An isoleucine on one strand of the target, a PemK-like protein from Methanoregulaceae, lay at the center of the site studied here, with several side chains of a nanobody gathered around it. Every gain or loss in binding described below, like every structure, came from computation and not from experiment.

Target sequence: MKGKIVLLPFPFTDLTKAKLRPALIIFESTKDVIVSFISSKIPDTLLDTEILLAVTNKDFQLSGLKVDSVFKLDKIATILKELIIGEIGEVGSDLKKEINIKLNKIIQF

Starting nanobody: QLQLVESGGGLVQAGGSMRLSCAASRNIEGYLMGWHRQAPGKQRELVAKIYEDYGGYADSVKGRFTISRDNTKNTVYLQMNSLKVEDTAVYYCAAYHVFKHRTYWGQGTQVTVSS

Here is the predicted structure of the unmutated complex.
Amino acid sequence: MKGKIVLLPFPFTDLTKAKLRPALIIFESTKDVIVSFISSKIPDTLLDTEILLAVTNKDFQLSGLKVDSVFKLDKIATILKELIIGEIGEVGSDLKKEINIKLNKIIQF
Amino acid sequence: QLQLVESGGGLVQAGGSMRLSCAASRNIEGYLMGWHRQAPGKQRELVAKIYEDYGGYADSVKGRFTISRDNTKNTVYLQMNSLKVEDTAVYYCAAYHVFKHRTYWGQGTQVTVSS
């Protein structure tokens, strides 16, 4: 499942309700996945840990996303696989290279 | 405790249709609801799941099965069309509470598809 984009319910802000969010699978174990979250809220200035995937990008159709979206690579969580509602797409090879660079900077000691 | 009761199973000919129901003892809002099945000698496998209005399906049933819910009746449905012999199994309703990490299971209902 690594590199797939999925929908899953996750509590972001108020912890009282879970909403369906797109997320990138970055690791898969037996019962869990580790994900980084994707948002449709585009900030005025991207952080070094963020990647914009615009609808005009060649890899956009492969992602299964519906609008311009930001990969928030520092927003990481471990989630039960059974919470995944469905798989909507995947990241392309060029996007994987950029993701790997940014993730390495986030998690390297 | 959340209790789940499945109904609607039985014998059906291949190519036929059947609708399963899962009645919950209380409000199912906030639960990830699902259907699993277990054929003889096999492990239980996910068939379909639903959260809010979004449904997800195993590849083996995509385009043939539809999961839906009616929160006013605390009920989840599985509409099964174009049934195949390999769909023969005990079908279980499941509810997972997103915040409590607890799964509740029904007793199961038998579906038998004959050729």

Residues are numbered sequentially along each chain, not by an antibody scheme. The central isoleucine was target I85, met by the binder's L32 in CDR1 and K49, Y51 and Y54 in CDR2. From CDR3, binder Y96 lay against target L80 and L83, V98 against target P9, and F99 against target P11 and the L15 to K17 loop. Each round made one substitution in the working design, the best variant up to that point.

The first round, L32F in CDR1, was predicted to be deleterious. The leucine had rested against target L83 and I85, whereas the phenylalanine variant could not be placed reliably on the target. Both side chains are hydrophobic, so the bulk and rigidity of the ring were the likely difficulty. Leucine stayed.

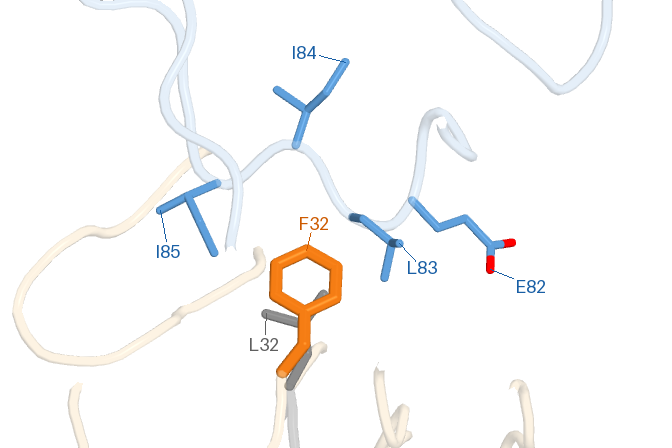
L32F, with the old side chain in gray, the new one in orange, and target E82, L83, I84 and I85 in blue. Throughout, dashed lines are the polar contacts of just the one model drawn; the text goes by what most predictions agree on, which may be fewer bonds.

Y51L in CDR2 was predicted to be neutral and was not kept. The tyrosine had contacted target P9, A18, L20 and I85 and hydrogen-bonded to the A18 backbone, and leucine preserved all but the A18 interactions. Elsewhere, binder G30 and E52 gained hydrogen bonds to the backbone of target A18 and L20, respectively, while contacts with target L80 and L83 were lost. These gains and losses may have canceled.

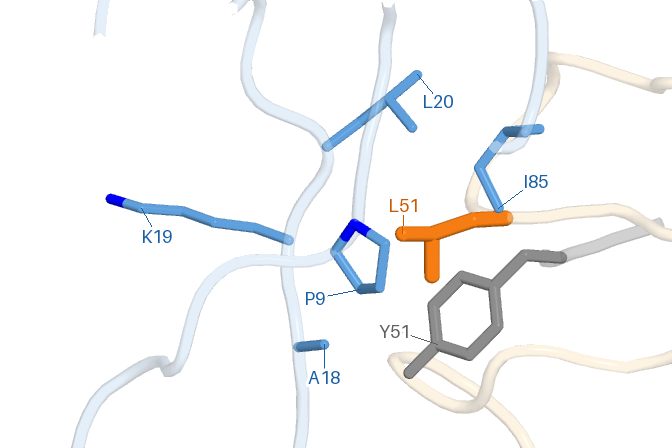
Y51L beside target P9, A18, K19, L20 and I85.

Next came G55L in CDR2, with a deleterious predicted effect. The glycine had only grazed target I85, yet with leucine no dependable binding arrangement emerged. Glycine fits tight spaces and permits backbone angles that other residues resist, and either property could have mattered here. The working design was unchanged.

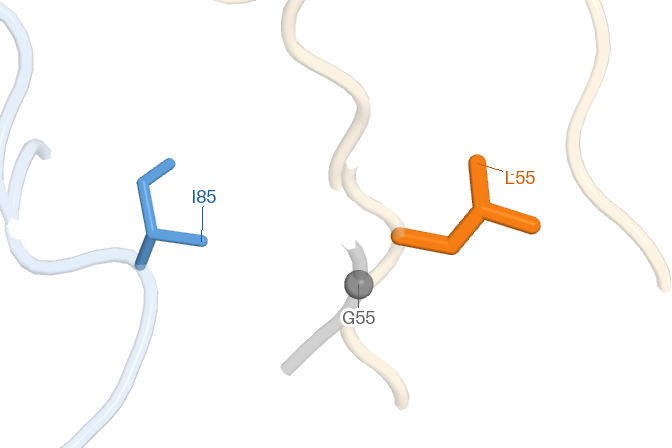
G55L shown with target I85.

K49I, also in CDR2, was predicted to be deleterious and was dropped. The lysine had lain along target I85 while donating hydrogen bonds to the backbone of target E82 and I84. The variant had no well-defined position on the target, plausibly because isoleucine offers hydrocarbon surface but neither the reach nor the donor group to meet those carbonyls.

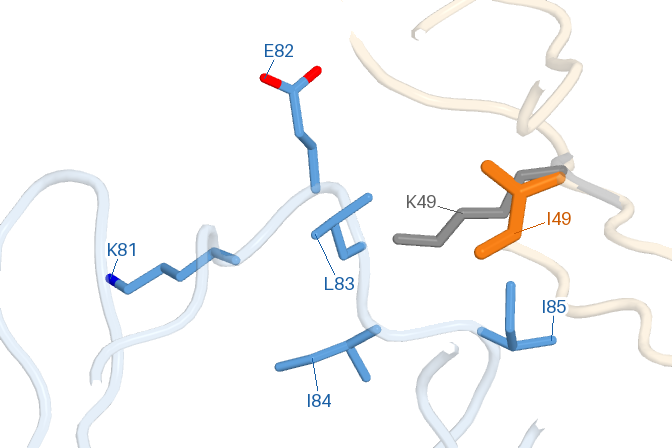
K49I laid onto the earlier design's pose, with target K81 through I85.

For G30I in CDR1, the prediction was beneficial. The glycine had made no consistent contact, and the isoleucine merely brushed target T16. Binder L32 gained contact with target P9, K49 with target E82, and F99 with target A18, while Y51 left target I85 and Y96 left target L80 and L83. The benefit may therefore have come indirectly, from a shift in how the loops sat. This variant became the working design.

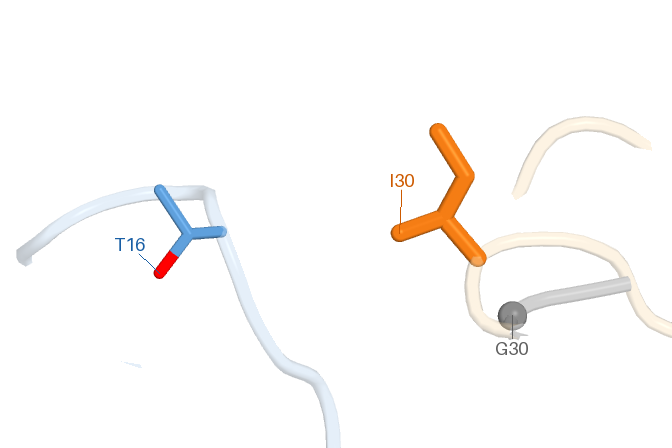
G30I near target T16.

Y96N in CDR3 came out neutral in the prediction. The tyrosine, by then resting on target E82, gave way to an asparagine that only skimmed target E82 and L83. Binder K49 also lost its interactions with target E82, and L32 its contact with target P9. These contacts apparently contributed little, but with nothing gained, tyrosine was retained.

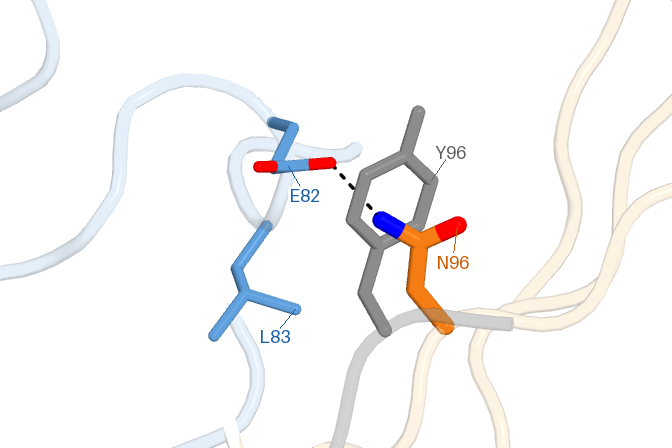
Y96N alongside target E82 and L83.

The CDR2 substitution Y54D was predicted to be deleterious. The tyrosine had covered a hydrophobic patch formed by target L7, L20 and I85, and the aspartate variant could not be positioned with confidence. A short, charged side chain would cover little of that patch and be costly to strip of water, a likely reason for the result. Y54 remained.

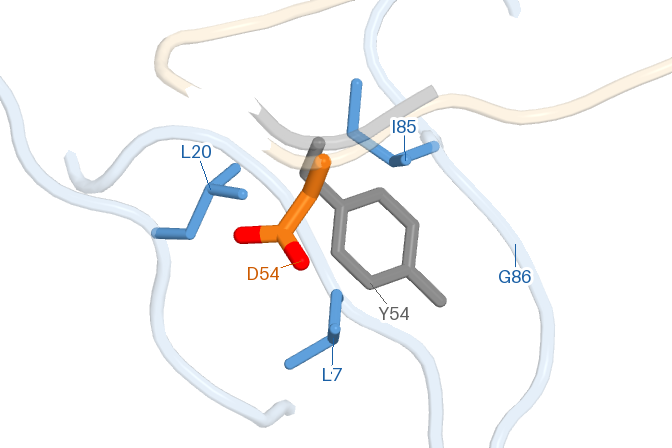
Y54D with target L7, L20, I85 and G86.

K49H was predicted to be deleterious as well, and lysine stayed. In place of the lysine's hydrogen bonds to the backbone of target E82 and I84, the model offered no convincing complex. Histidine can donate a hydrogen bond, but it is shorter, stiffer and usually uncharged, which suggests that polarity alone was not enough.

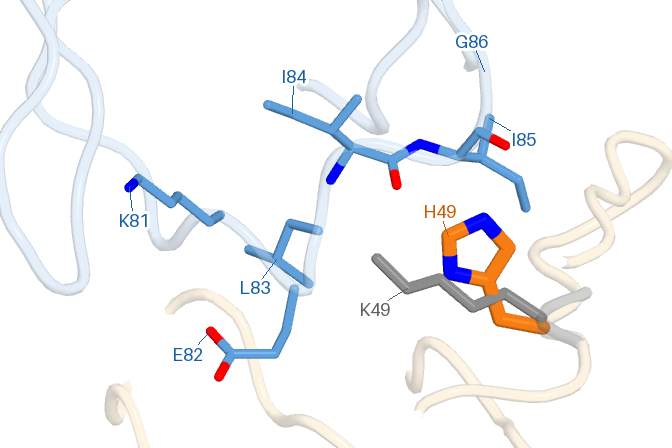
K49H superimposed on the earlier design's pose, with target K81 through G86.

In CDR3, H101I had a neutral predicted effect and was not adopted. Histidine and isoleucine both leaned against target L80, and nothing changed elsewhere. A more hydrophobic partner for that leucine seemed to offer no advantage.

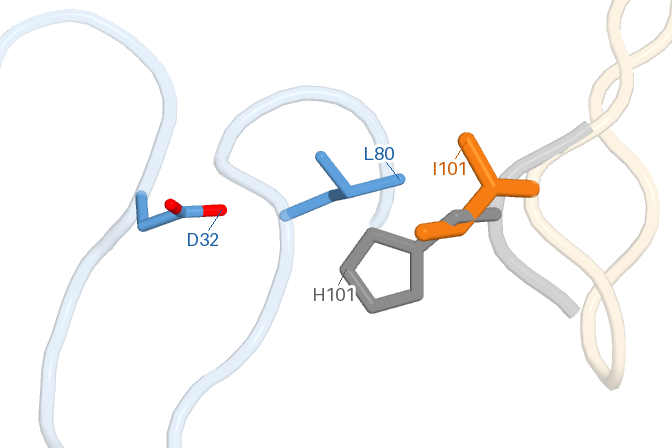
H101I with target D32 and L80.

L32I in CDR1 was predicted to be strongly beneficial. Isoleucine met the same target residues as leucine, namely P9, L83 and I85, so the visible differences lay elsewhere. Binder Y51 regained target I85, and E52 settled against target L20 and hydrogen-bonded to its backbone, although K49 lost its hold on target E82. Moving the side-chain branch closer to the backbone may have let CDR2 seat better against the target strand carrying L20. The substitution joined G30I in the working design.

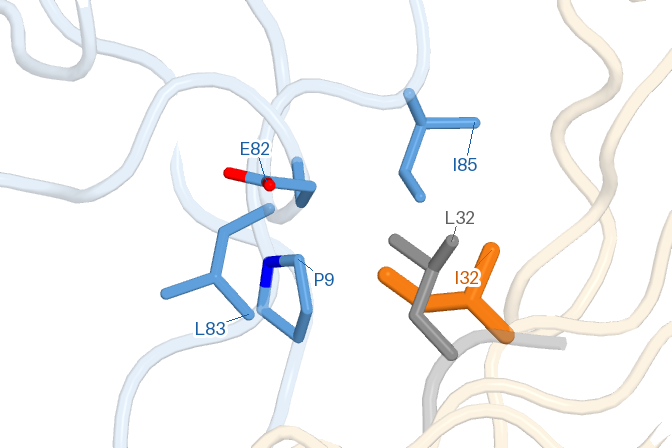
L32I among target P9, E82, L83 and I85.

G55A gave a deleterious prediction and was set aside. The glycine's faint contact with target I85 disappeared, and alanine made no lasting contact of its own, though binder Y54 gained one with target G86. Since even a methyl group was unfavorable, as leucine had been, this part of CDR2 probably depended on glycine's small size or backbone freedom.

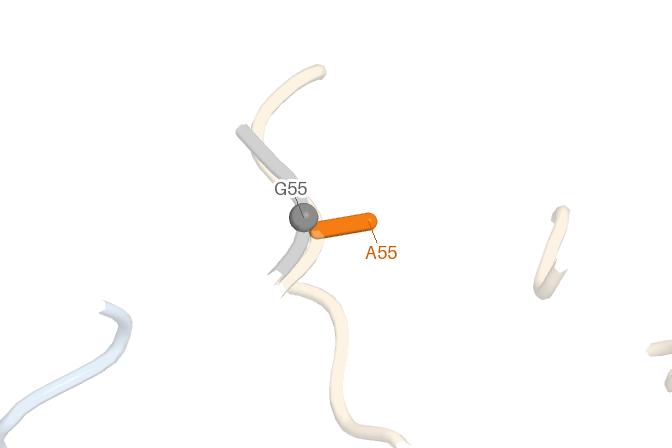
A close-up of G55A in the binder.

A strongly deleterious effect was predicted for E52W in CDR2. The glutamate had lain against target K19 and L20 and hydrogen-bonded to the L20 backbone, whereas tryptophan managed only a glancing contact with target A18. A carboxylate can accept a backbone hydrogen bond and complement a nearby lysine, and the indole presumably replaced neither role. Glutamate was kept.

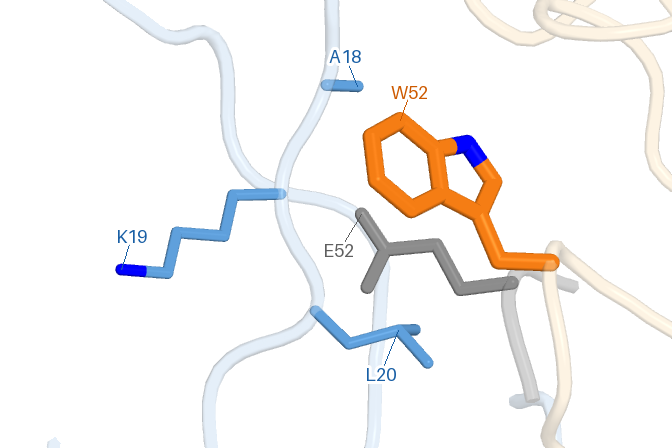
E52W beside target A18, K19 and L20.

Y51M was predicted to be strongly deleterious and was discarded. Methionine still reached target P9, A18, L20 and I85 but lacked the hydrogen bond to the A18 backbone. Binder I32 lost target P9, while I30 and Y54 gained contact with target T16 and G86, respectively. Leucine had given up the same hydrogen bond without penalty in an earlier working design, so the contacts did not fully explain the size of this loss.

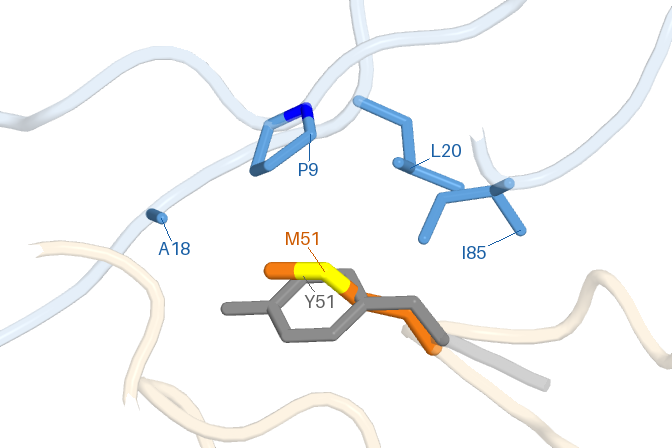
Y51M amid target P9, A18, L20 and I85.

With E52Y, the predicted effect was strongly deleterious, and the working design stood. The glutamate's interactions with target K19 and L20 gave way to a complex too uncertain to interpret. Tyrosine can form hydrogen bonds, but a neutral hydroxyl on a bulky ring was apparently a poor stand-in for a carboxylate.

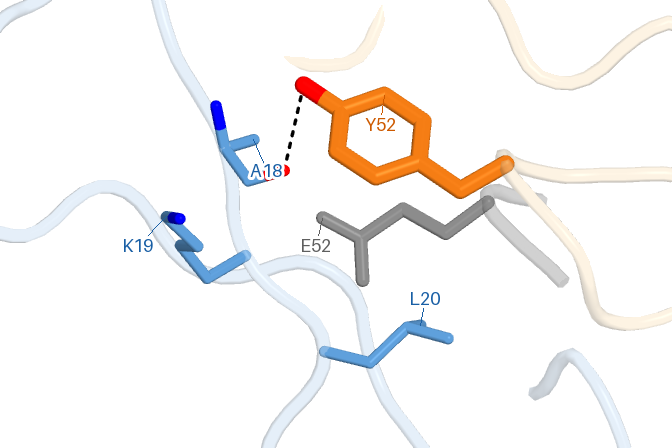
E52Y shown with target A18, K19 and L20.

E52V, too, was predicted to be strongly deleterious and was rejected. Valine has no polar group to offer target K19 or the L20 backbone, and the variant found no reliable placement. Because a small side chain fared poorly along with the aromatic ones, losing the glutamate's chemistry was a likelier cause than crowding alone.

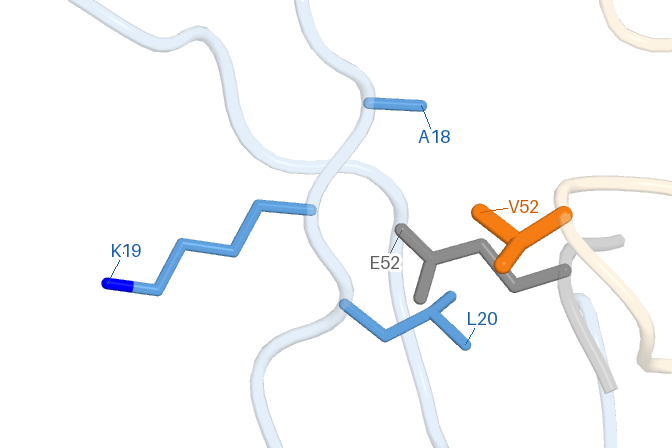
E52V near target A18, K19 and L20.

G56S in CDR2 was predicted to be beneficial. Where glycine had scarcely reached target I85, serine hydrogen-bonded to its backbone, and binder H101 gained contact with target L83. A small hydroxyl-bearing residue probably suited this spot because it could add a polar anchor with little bulk. G56S was carried forward.

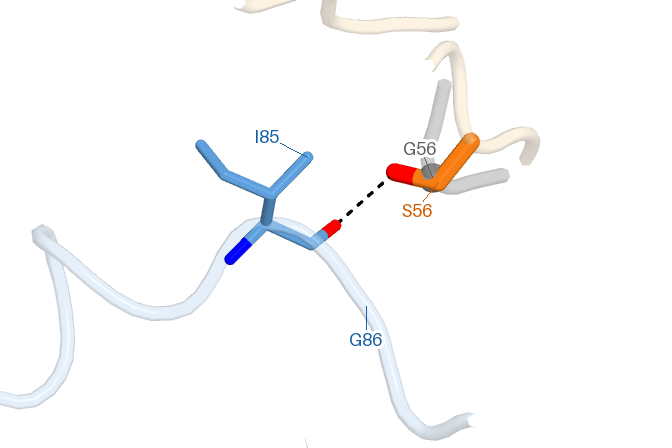
G56S next to target I85 and G86.

The round that tested I32Q returned a strongly deleterious prediction. Glutamine kept the contact with target I85 and formed a hydrogen bond to the backbone of target E82, but both it and binder H101 lost target L83. The new bond seemingly could not repay the loss of a snug hydrophobic fit, and isoleucine stayed.

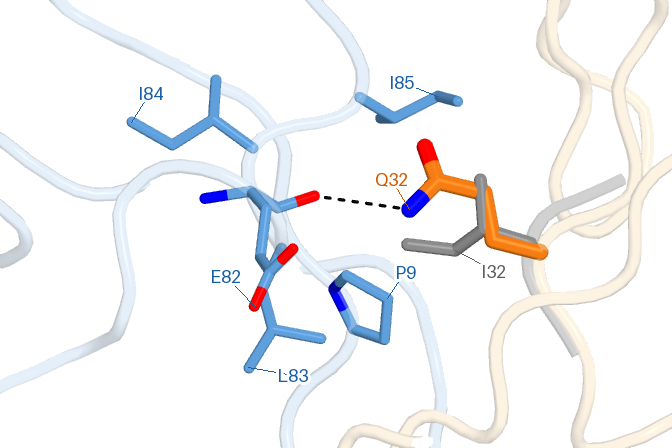
I32Q with target P9 and E82 through I85.

K49R was predicted to be neutral, so lysine was retained. Arginine preserved the hydrogen bond to the backbone of target I84 and added one to that of target E82, but gave up the contact with target I85. Being long, flexible and positively charged, it could probably do much the same job.

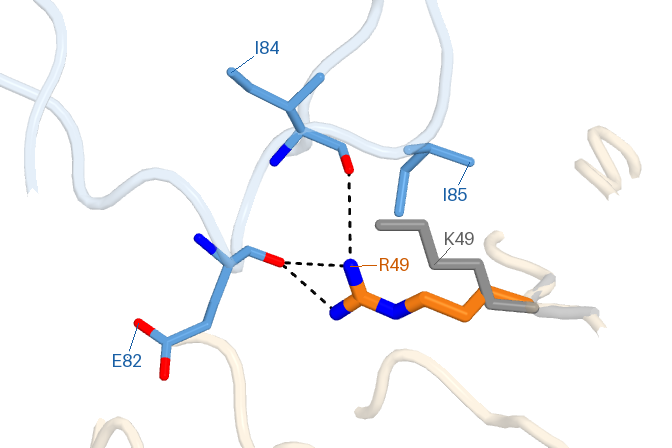
K49R alongside target E82, I84 and I85.

For K49W, the prediction was strongly deleterious, and the substitution was not kept. Lysine had bonded to the target I84 backbone and lain against target I85, while the tryptophan variant yielded no trustworthy arrangement. Taken with isoleucine, histidine and arginine, this suggested that the position needed a flexible, cationic hydrogen-bond donor.

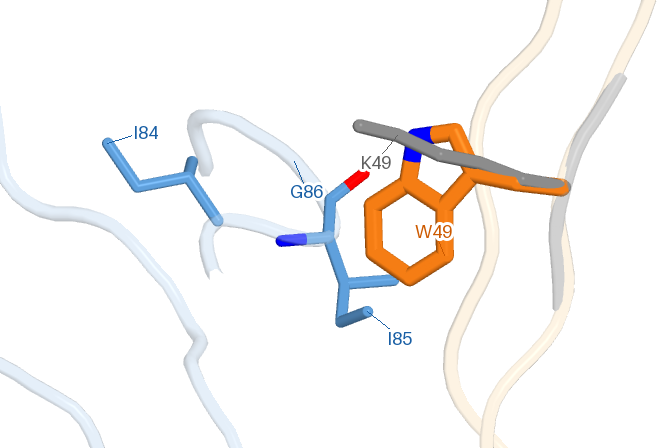
K49W overlaid on the earlier design's pose, with target I84, I85 and G86.

The best design overall combined G30I, L32I and G56S. It was predicted to bind far better than the starting nanobody, although its modelled interface was only moderately certain.

Final nanobody: QLQLVESGGGLVQAGGSMRLSCAASRNIEIYIMGWHRQAPGKQRELVAKIYEDYGSYADSVKGRFTISRDNTKNTVYLQMNSLKVEDTAVYYCAAYHVFKHRTYWGQGTQVTVSS

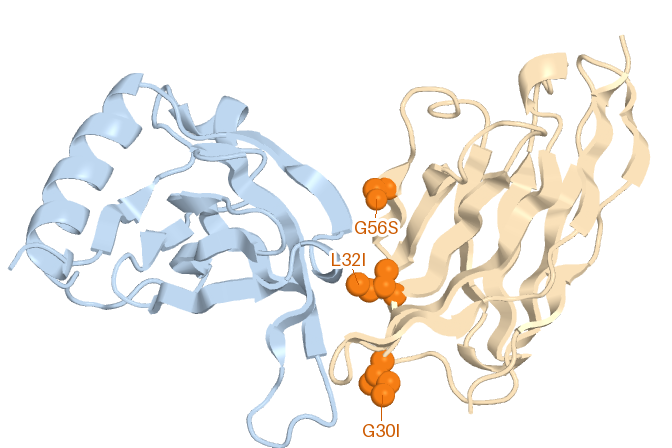
The whole final complex, with the target in pale blue, the binder in pale orange, and the side chains introduced by G30I, L32I and G56S as orange spheres.

For this target, the predictions favored a binder that covered the hydrophobic surface around target P9, L20, L83 and I85 while hydrogen-bonding to the nearby backbone. On the binder, that meant isoleucine at 32, tyrosines at 51 and 54, lysine or arginine at 49, glutamate at 52 and serine at 56. Isoleucine at 30 and glycine at 55 were preferred despite little direct contact, perhaps for their effects on loop shape. In CDR3, binder positions 96 and 101 each tolerated the one replacement tried, while V98 and F99 made contacts whose importance went untested.

The predictions disfavored an aromatic or polar residue at binder position 32, rings or a branched hydrocarbon at 49, methionine at 51, aromatic residues or valine at 52, aspartate at 54, and added bulk at 55. Above all, they favored a closely fitted aliphatic side chain against target L83 and I85, flanked by polar groups able to reach the backbone of target L20, I84 and I85.